A binding site built largely from loops poses a mixed chemical problem: small nonpolar patches lie among backbone groups, hydroxyls and carboxylates, and a partner must cover the former without leaving the latter unsatisfied. Such a site, on a bacterial DUF1805 domain-containing protein, was the target of an 81-residue minibinder. All structures and binding effects described here were computed predictions, not experimental findings.

Target sequence: MTHEVHKVVKEAGGRRIVIADSATSVTEDNKNDIVVNGSHCGANIAPDYILPSGARGAIGNDAGIGLENAGIASLKTLEEHGIPAAAVAAMSAEIGVGQSTYNEGVISTVNEVAKKMGVTVGMSAKEAADKMLDGILNTT

Starting binder: GLIAILDRIRQAHRDGDADRVLNSFDEIIHAWKQRQKALGDDGDDEVLRLANEAFLAYAPQEPPAVFNQAIDRLKDGVRAN

The two are predicted to dock like this:
Amino acid sequence: MTHEVHKVVKEAGGRRIVIADSATSVTEDNKNDIVVNGSHCGANIAPDYILPSGARGAIGNDAGIGLENAGIASLKTLEEHGIPAAAVAAMSAEIGVGQSTYNEGVISTVNEVAKKMGVTVGMSAKEAADKMLDGILNTT
Amino acid sequence: GLIAILDRIRQAHRDGDADRVLNSFDEIIHAWKQRQKALGDDGDDEVLRLANEAFLAYAPQEPPAVFNQAIDRLKDGVRAN
């Protein structure tokens, strides 16, 4: 069925991992969440959706990286705000399908905040999200 | 309409405007899902599959002809539904 998905897939210590098909559905209702979404990580994703929501971590699609890193530009913006972020390889997941990012995604790019939490290239998106969740629980 | 979004993707790709290509893919996928929800249609994921195919032709930067053919197939899928 072709409908927008936004749902909690894990909850621990009062924190959540939430999947979203599109970054546009990430709002203040996702405050303190780790959000795994089906959108690219282009330049507008952090300032327009992730940062305003108050989410504490984000995973999206690298869109093949692109010219001048267009598909992953938000990872650095989030890093500058102290937020762990990573992207899955475009070939590993279906664009616009957050469940695919979470279930099938393979991490291709990691910002420095996520790296300090143990997120590495080649890791599954599920494991990366768990590392971010554990990291935010241990720092607050 | 939906076809206009796809024409914008093709133009953004010709222009080398990666940000617009990426955001327009988000737009077409969202618009399609909203249309399908409004129609109550439950079996039509072919357009989403074609959108992903076009995205994957863009993401590894396949030749323009390959990308344009993927966009044409997506346009045909949109028109057929």
């Amino acid at each position: 069925m072709t409908h927008e998905v936004h749902k909690v897939v894990k909850e621990a210590g009062g924190r959540r991992i939430v999947i979203a098909d599109s970054a546009t559905s990430v709002t203040e209702d996702n405050k303190n969440d780790i959000v795994v979404n089906g959108s690219h990580c282009g330049a507008n994703i952090a300032p327009d959706y992730i940062l305003p929501s108050g989410a504490r971590g984000a995973i999206g699609n690298d869109a093949g990286i692109g010219l001048e890193n267009a598909g992953i530009a938000s990872l650095k913006t989030l890093e500058e705000h102290g937020i762990p972020a990573a992207a899955v390889a475009a070939m590993s997941a279906e664009i616009g399908v957050g469940q695919s990012t979470y279930n099938e995604g393979v991490i291709s790019t990691v910002n420095e905040v996520a790296k300090k939490m143990g997120v590495t290239v080649g890791m599954s998106a599920k494991e990366a999200a768990d590392k971010m969740l554990d990291g935010i629980l241990n720092t607050t | 309409g939906l076809i206009a979004i796809l024409d914008r993707i093709r133009q953004a790709h010709r222009d080398g405007d990666a940000d617009r290509v990426l955001n327009s893919f988000d737009e077409i996928i969202h618009a399609w899902k909203q249309r399908q929800k409004a129609l109550g249609d439950d079996g039509d994921d072919e357009v989403l599959r074609l959108a992903n195919e076009a995205f994957l032709a863009y993401a590894p930067q396949e030749p323009p002809a390959v990308f344009n053919q993927a966009i044409d197939r997506l346009k045909d899928g949109v028109r057929a539904n």

In the starting model, the binder's second helix placed Leu22 against target His40, Ala63 and Ala70, and Ile29 against target Ile95, while Asn23, Asp26 and Lys33 made polar contacts. Its third helix contributed Asn52, Phe55, Leu56 and Ala59. Each mutant of the binder was compared with the parent sequence, meaning the best design at that point.

After I29L/A59Q, the predicted affinity was about the same. Binder Leu29 lay against target Ile95 as its isomer had, while Gln59 exchanged alanine's packing on target Ala63 for a glancing contact with Gly64. The pair seemed tolerated but was not carried forward.

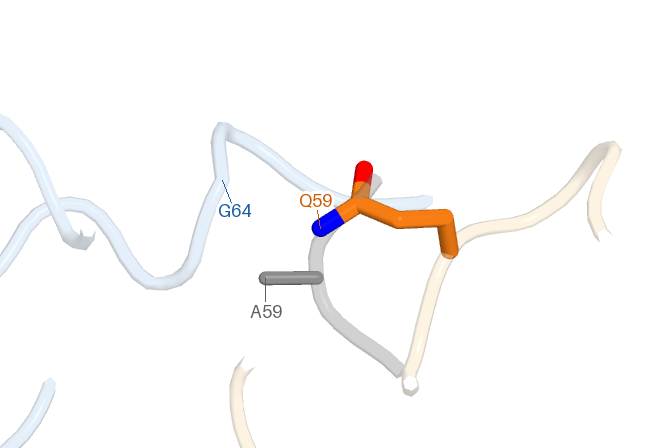
A59Q beside target Gly64, with the old binder laid onto the new pose; close-ups show old side chains in gray, new ones in orange and target residues in blue. These views use one predicted model apiece and draw its polar contacts as dashes; the discussion ignores those that don't recur across predictions.

The predicted affinity of L22S/F55G, set against the parent sequence, came out far behind. The mutations removed leucine's nonpolar bulk and the binder ring that had covered target Asn61, Ala63 and Ile95. No reliable pose emerged, plausibly because so much buried surface was lost, and the mutant was dropped.

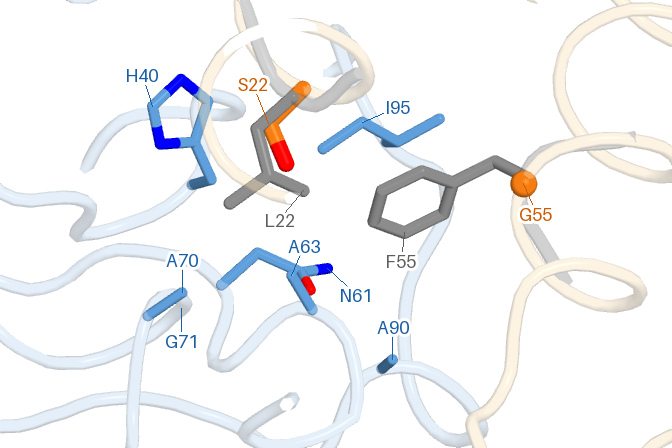
L22S/F55G laid onto the earlier pose, near target His40, Asn61, Ala63, Ala70 and Ile95.

With A18G/I29F, modelled binding suffered greatly, and neither mutation was kept. Binder Ala18 had only grazed target Ala70, whereas Ile29 had rested on target Ile95. Glycine may have loosened the helix, or phenylalanine crowded the interface, but the new contacts were too uncertain to tell.

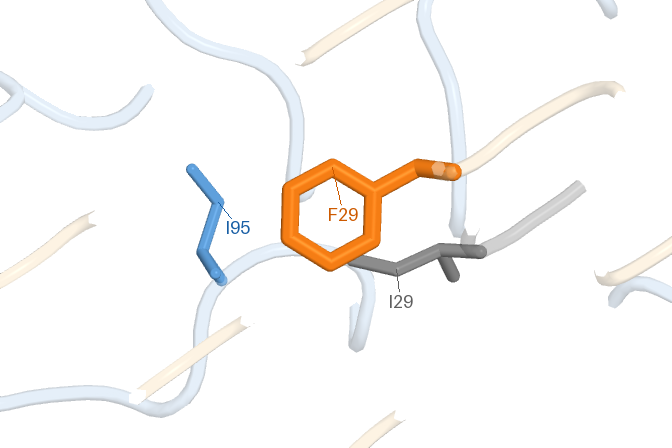
I29F beside target Ile95.

Introduced into this binder, L22F/L56Y was a predicted setback and was discarded. Aromatic rings replaced both leucines, the second of which had lain against target Ala90 and Met91. The mutant could not be placed confidently; the rigid rings may have fitted these surfaces less well.

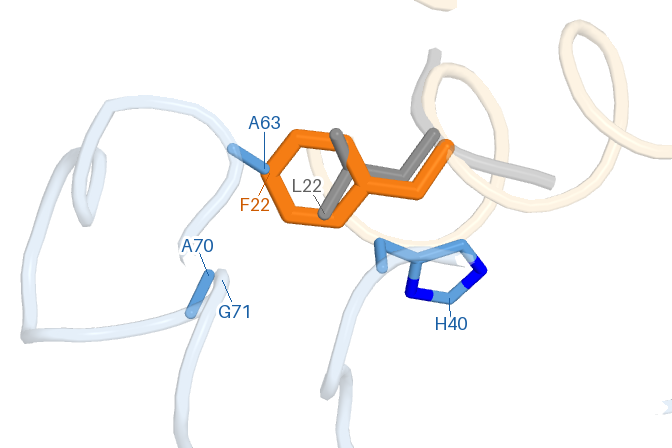
L22F among target His40, Ala63, Ala70 and Gly71.

Judged against the parent sequence, the L22E/F55H mutant's computed hold was far looser, so the parent stayed. Both original side chains had met target Ala63, whose methyl group offers nothing to repay the dehydration of a carboxylate or imidazole. Without a dependable pose, that explanation remained an inference.

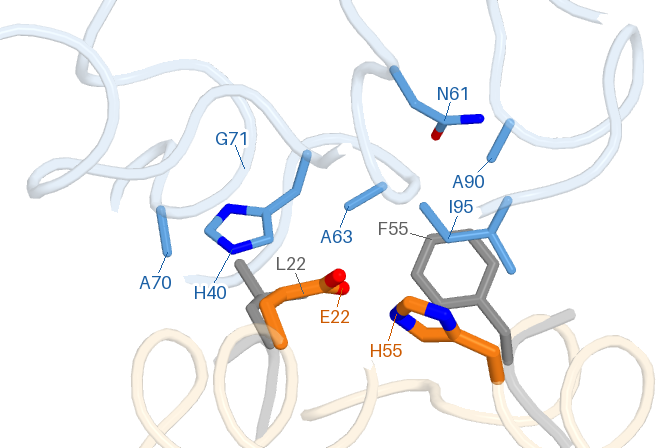
L22E/F55H laid onto the earlier pose, near target His40, Ala63, Ala70 and Ile95.

Introducing K33Y/A59L decreased the predicted affinity, and the pair was set aside. Binder Lys33 had formed a salt bridge with target Asp21 and a hydrogen bond to the backbone of Gly96. Tyrosine lacks that charge, and leucine may have been too bulky beside target Ala63, although the new arrangement was unresolved.

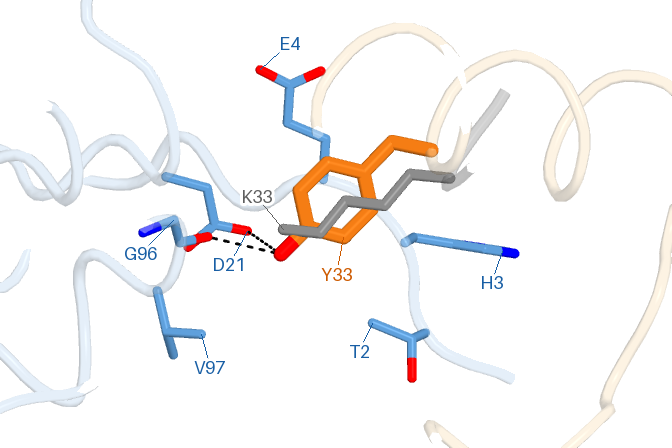
K33Y near target Glu4, Asp21 and Gly96.

After D42F/L56V, the expected affinity was lower, and neither mutation was retained. Binder Asp42, in a loop, had touched target Met1. Valine is shorter than leucine and less suited to helices, so it may have weakened the packing on target Ala90 and Met91, but no trustworthy pose confirmed this.

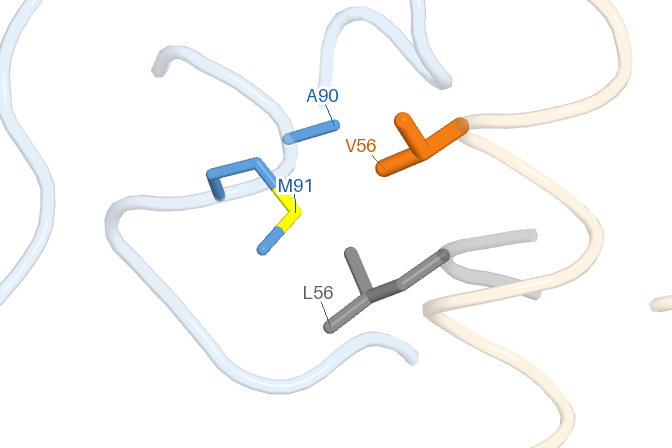
L56V beside target Ala90 and Met91.

The computed affinity of D42S/F55E came out far behind that of the parent sequence, which was kept. The binding geometry became uncertain. Placing a charge where the binder's ring had covered target Ala63 and Ile95 seemed the likelier cause, though the loop mutation near target Met1 could have contributed.

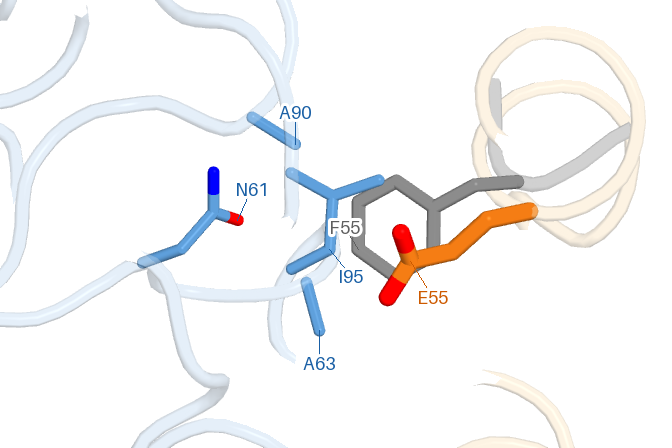
F55E laid onto the earlier pose, near target Asn61, Ala63, Ala90 and Ile95.

With L22I/D45N, predicted binding suffered, and the mutant, which lacked a convincing pose, was dropped. Isoleucine preserved the size and nonpolar character of binder Leu22 but moved its branch point, hinting that shape mattered beside target His40. However, binder Asp45, previously against target Thr2, also lost its charge.

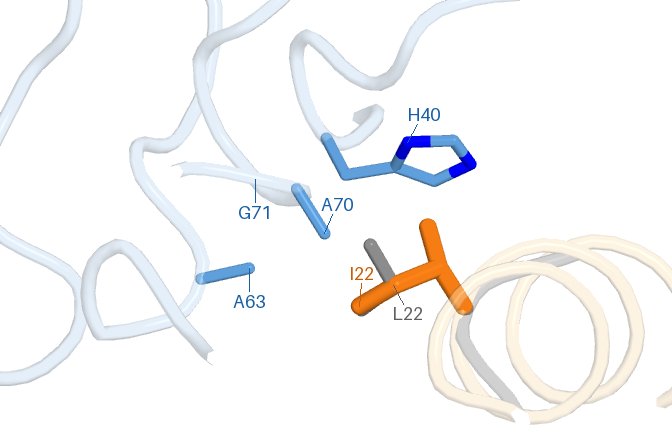
L22I laid onto the earlier pose, near target His40, Ala63 and Ala70.

In this binder, L22F/D42N was a setback for modelled binding and was not adopted. Phenylalanine at binder position 22 had now accompanied a loss with different partners, suggesting a poor fit against target His40, Ala63 and Ala70. The uncertain pose left the role of the neutralized loop residue open.

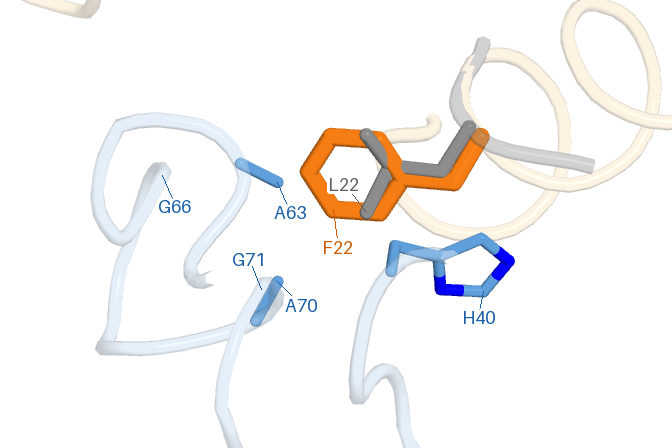
L22F among target His40, Ala63, Gly66 and Ala70.

Relative to the parent sequence, the D19W/N23S mutant's predicted hold was looser, and it was discarded. Binder Asp19 had merely brushed target Ala70, but Asn23 had hydrogen-bonded to target His40 and Asn44. Serine may have been too short to reach both, though its contacts could not be assigned.

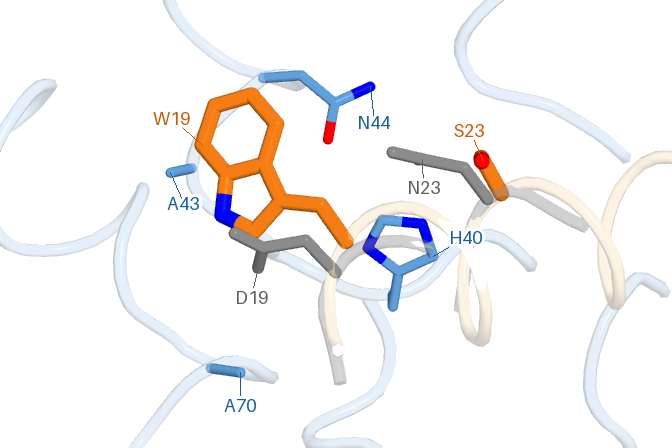
D19W/N23S near target His40, Ala43, Asn44 and Ala70.

Introducing L22Y/D41Y sharply decreased the computed affinity, leaving the parent sequence in place. Binder Asp41 had scarcely met target Met1 and Thr2, so suspicion fell on the large, hydroxyl-bearing ring replacing binder Leu22. No reliable complex was available to check this.

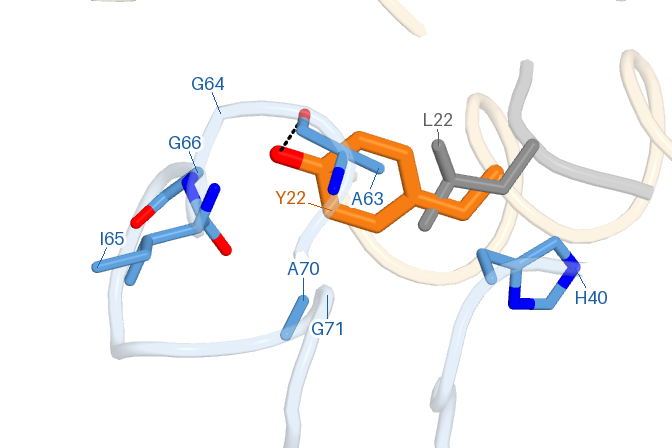
L22Y among target His40, Ala63, Ile65 and Ala70.

After L22V/N52D, the predicted affinity was far lower, and the poorly placed mutant was dropped. Binder Asn52 had lain against target Glu94 and Ile95 and hydrogen-bonded to the latter's backbone. Aspartate lacks the amide's donor group and might have been repelled by Glu94, while valine probably reached less of the surface that leucine had covered.

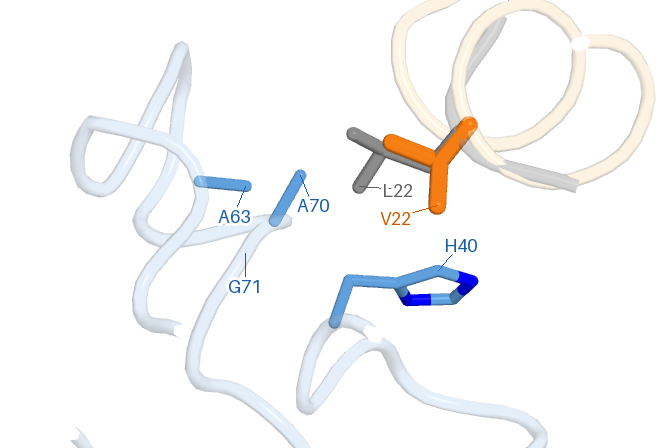
L22V laid onto the earlier pose, near target His40, Ala63 and Ala70.

Set against the parent sequence, D19V/N23S came out behind in modelled affinity, gave no dependable pose and was not kept. The recurrence of N23S pointed to lost hydrogen bonds with target His40 and Asn44, but both mutants carrying it had also lost binder Asp19, so the causes could not be separated.

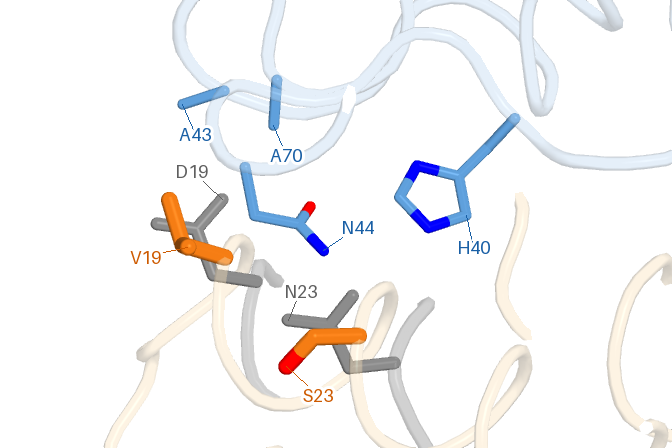
D19V/N23S near target His40, Ala43, Asn44 and Ala70.

With H30K/K33R, predicted binding improved greatly, and this mutant became the parent sequence. Binder His30 had hardly reached target Glu4, whereas Lys30 formed a salt bridge with it and a hydrogen bond to target Thr24. Binder Arg33 preserved the links to target Asp21 and the Gly96 backbone, adding packing against Thr2, Glu4 and Asp21. Long cationic side chains appeared to suit this acidic patch, though the gain belonged to the pair.

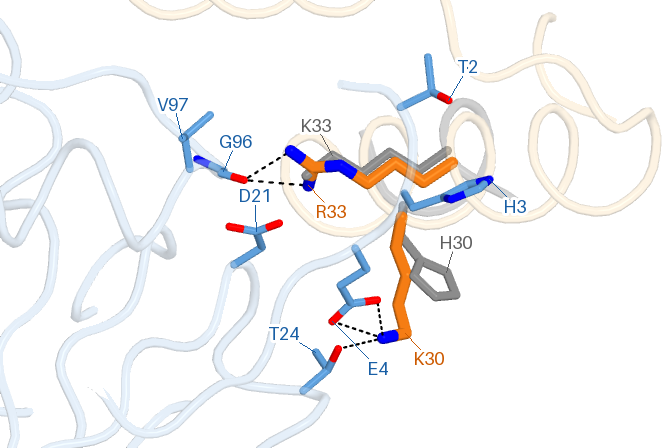
H30K/K33R near target Thr2, Glu4, Asp21, Thr24 and Gly96.

Introduced into the new parent sequence, K37A/P60R was a large predicted improvement and was retained. Binder Ala37 kept only a trace of lysine's contact with target His3, while Arg60 lay against target Met91, where proline had made no lasting contact. Elsewhere, binder Leu22 gained a backbone hydrogen bond to target His40, binder Asp26 bonded to target Ser22, and binder Lys30 settled against target Thr24. Replacing a helical proline, trimming the lysine, or both may have let the helices seat better.

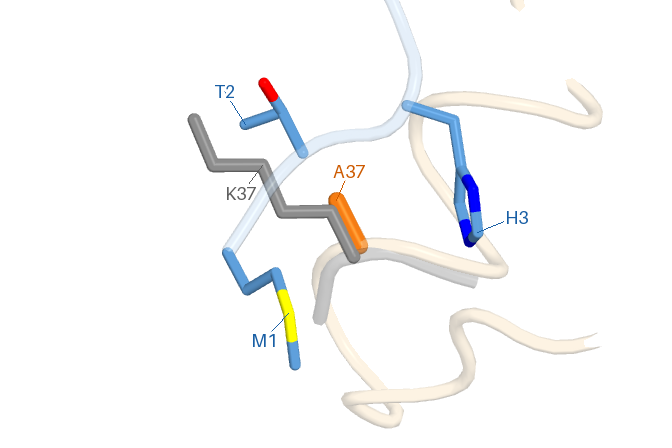
K37A near target Met1, Thr2 and His3.

The best design overall carried H30K/K33R/K37A/P60R and was predicted to bind far better than the start, through a confidently modelled interface.

Final binder: GLIAILDRIRQAHRDGDADRVLNSFDEIIKAWRQRQAALGDDGDDEVLRLANEAFLAYARQEPPAVFNQAIDRLKDGVRAN

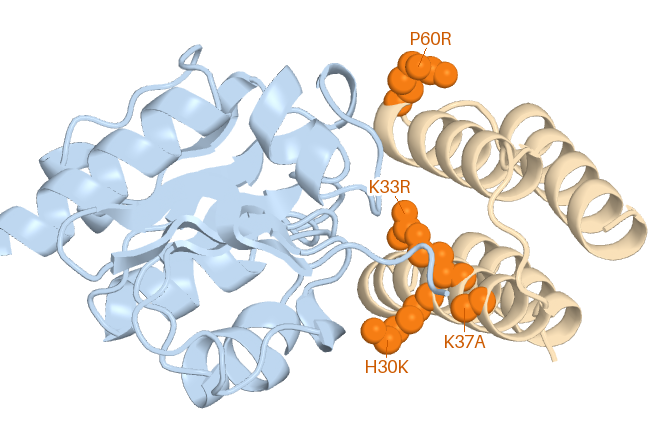
The final complex, with the target pale blue, the binder pale orange and side chains differing from the start as orange spheres.

Taken together, the predictions favored a binder with a closely fitted nonpolar center: Leu22 against target His40 and Ala63, Phe55 across target Asn61, Ala63 and Ile95, an aliphatic residue at position 29 beside target Ile95, and Leu56 on target Ala90 and Met91. Around it they favored hydrogen-bonding side chains, with binder Asn23 serving target His40 and Asn44, Asp26 serving target Ser22 and Ser39, and Asn52 serving the target's Ile95 backbone. The gains came from binder Lys30 with Arg33, facing target Glu4 and Asp21, and from a small Ala37 with a long Arg60 reaching target Met91. With the caveat that every mutation was tested in a pair, the predictions argued against reshaping binder Leu22, replacing Phe55 with a tiny or polar residue, shortening Asn23 or Leu56, making position 52 acidic, and placing aromatic rings at positions 29, 33 or 56.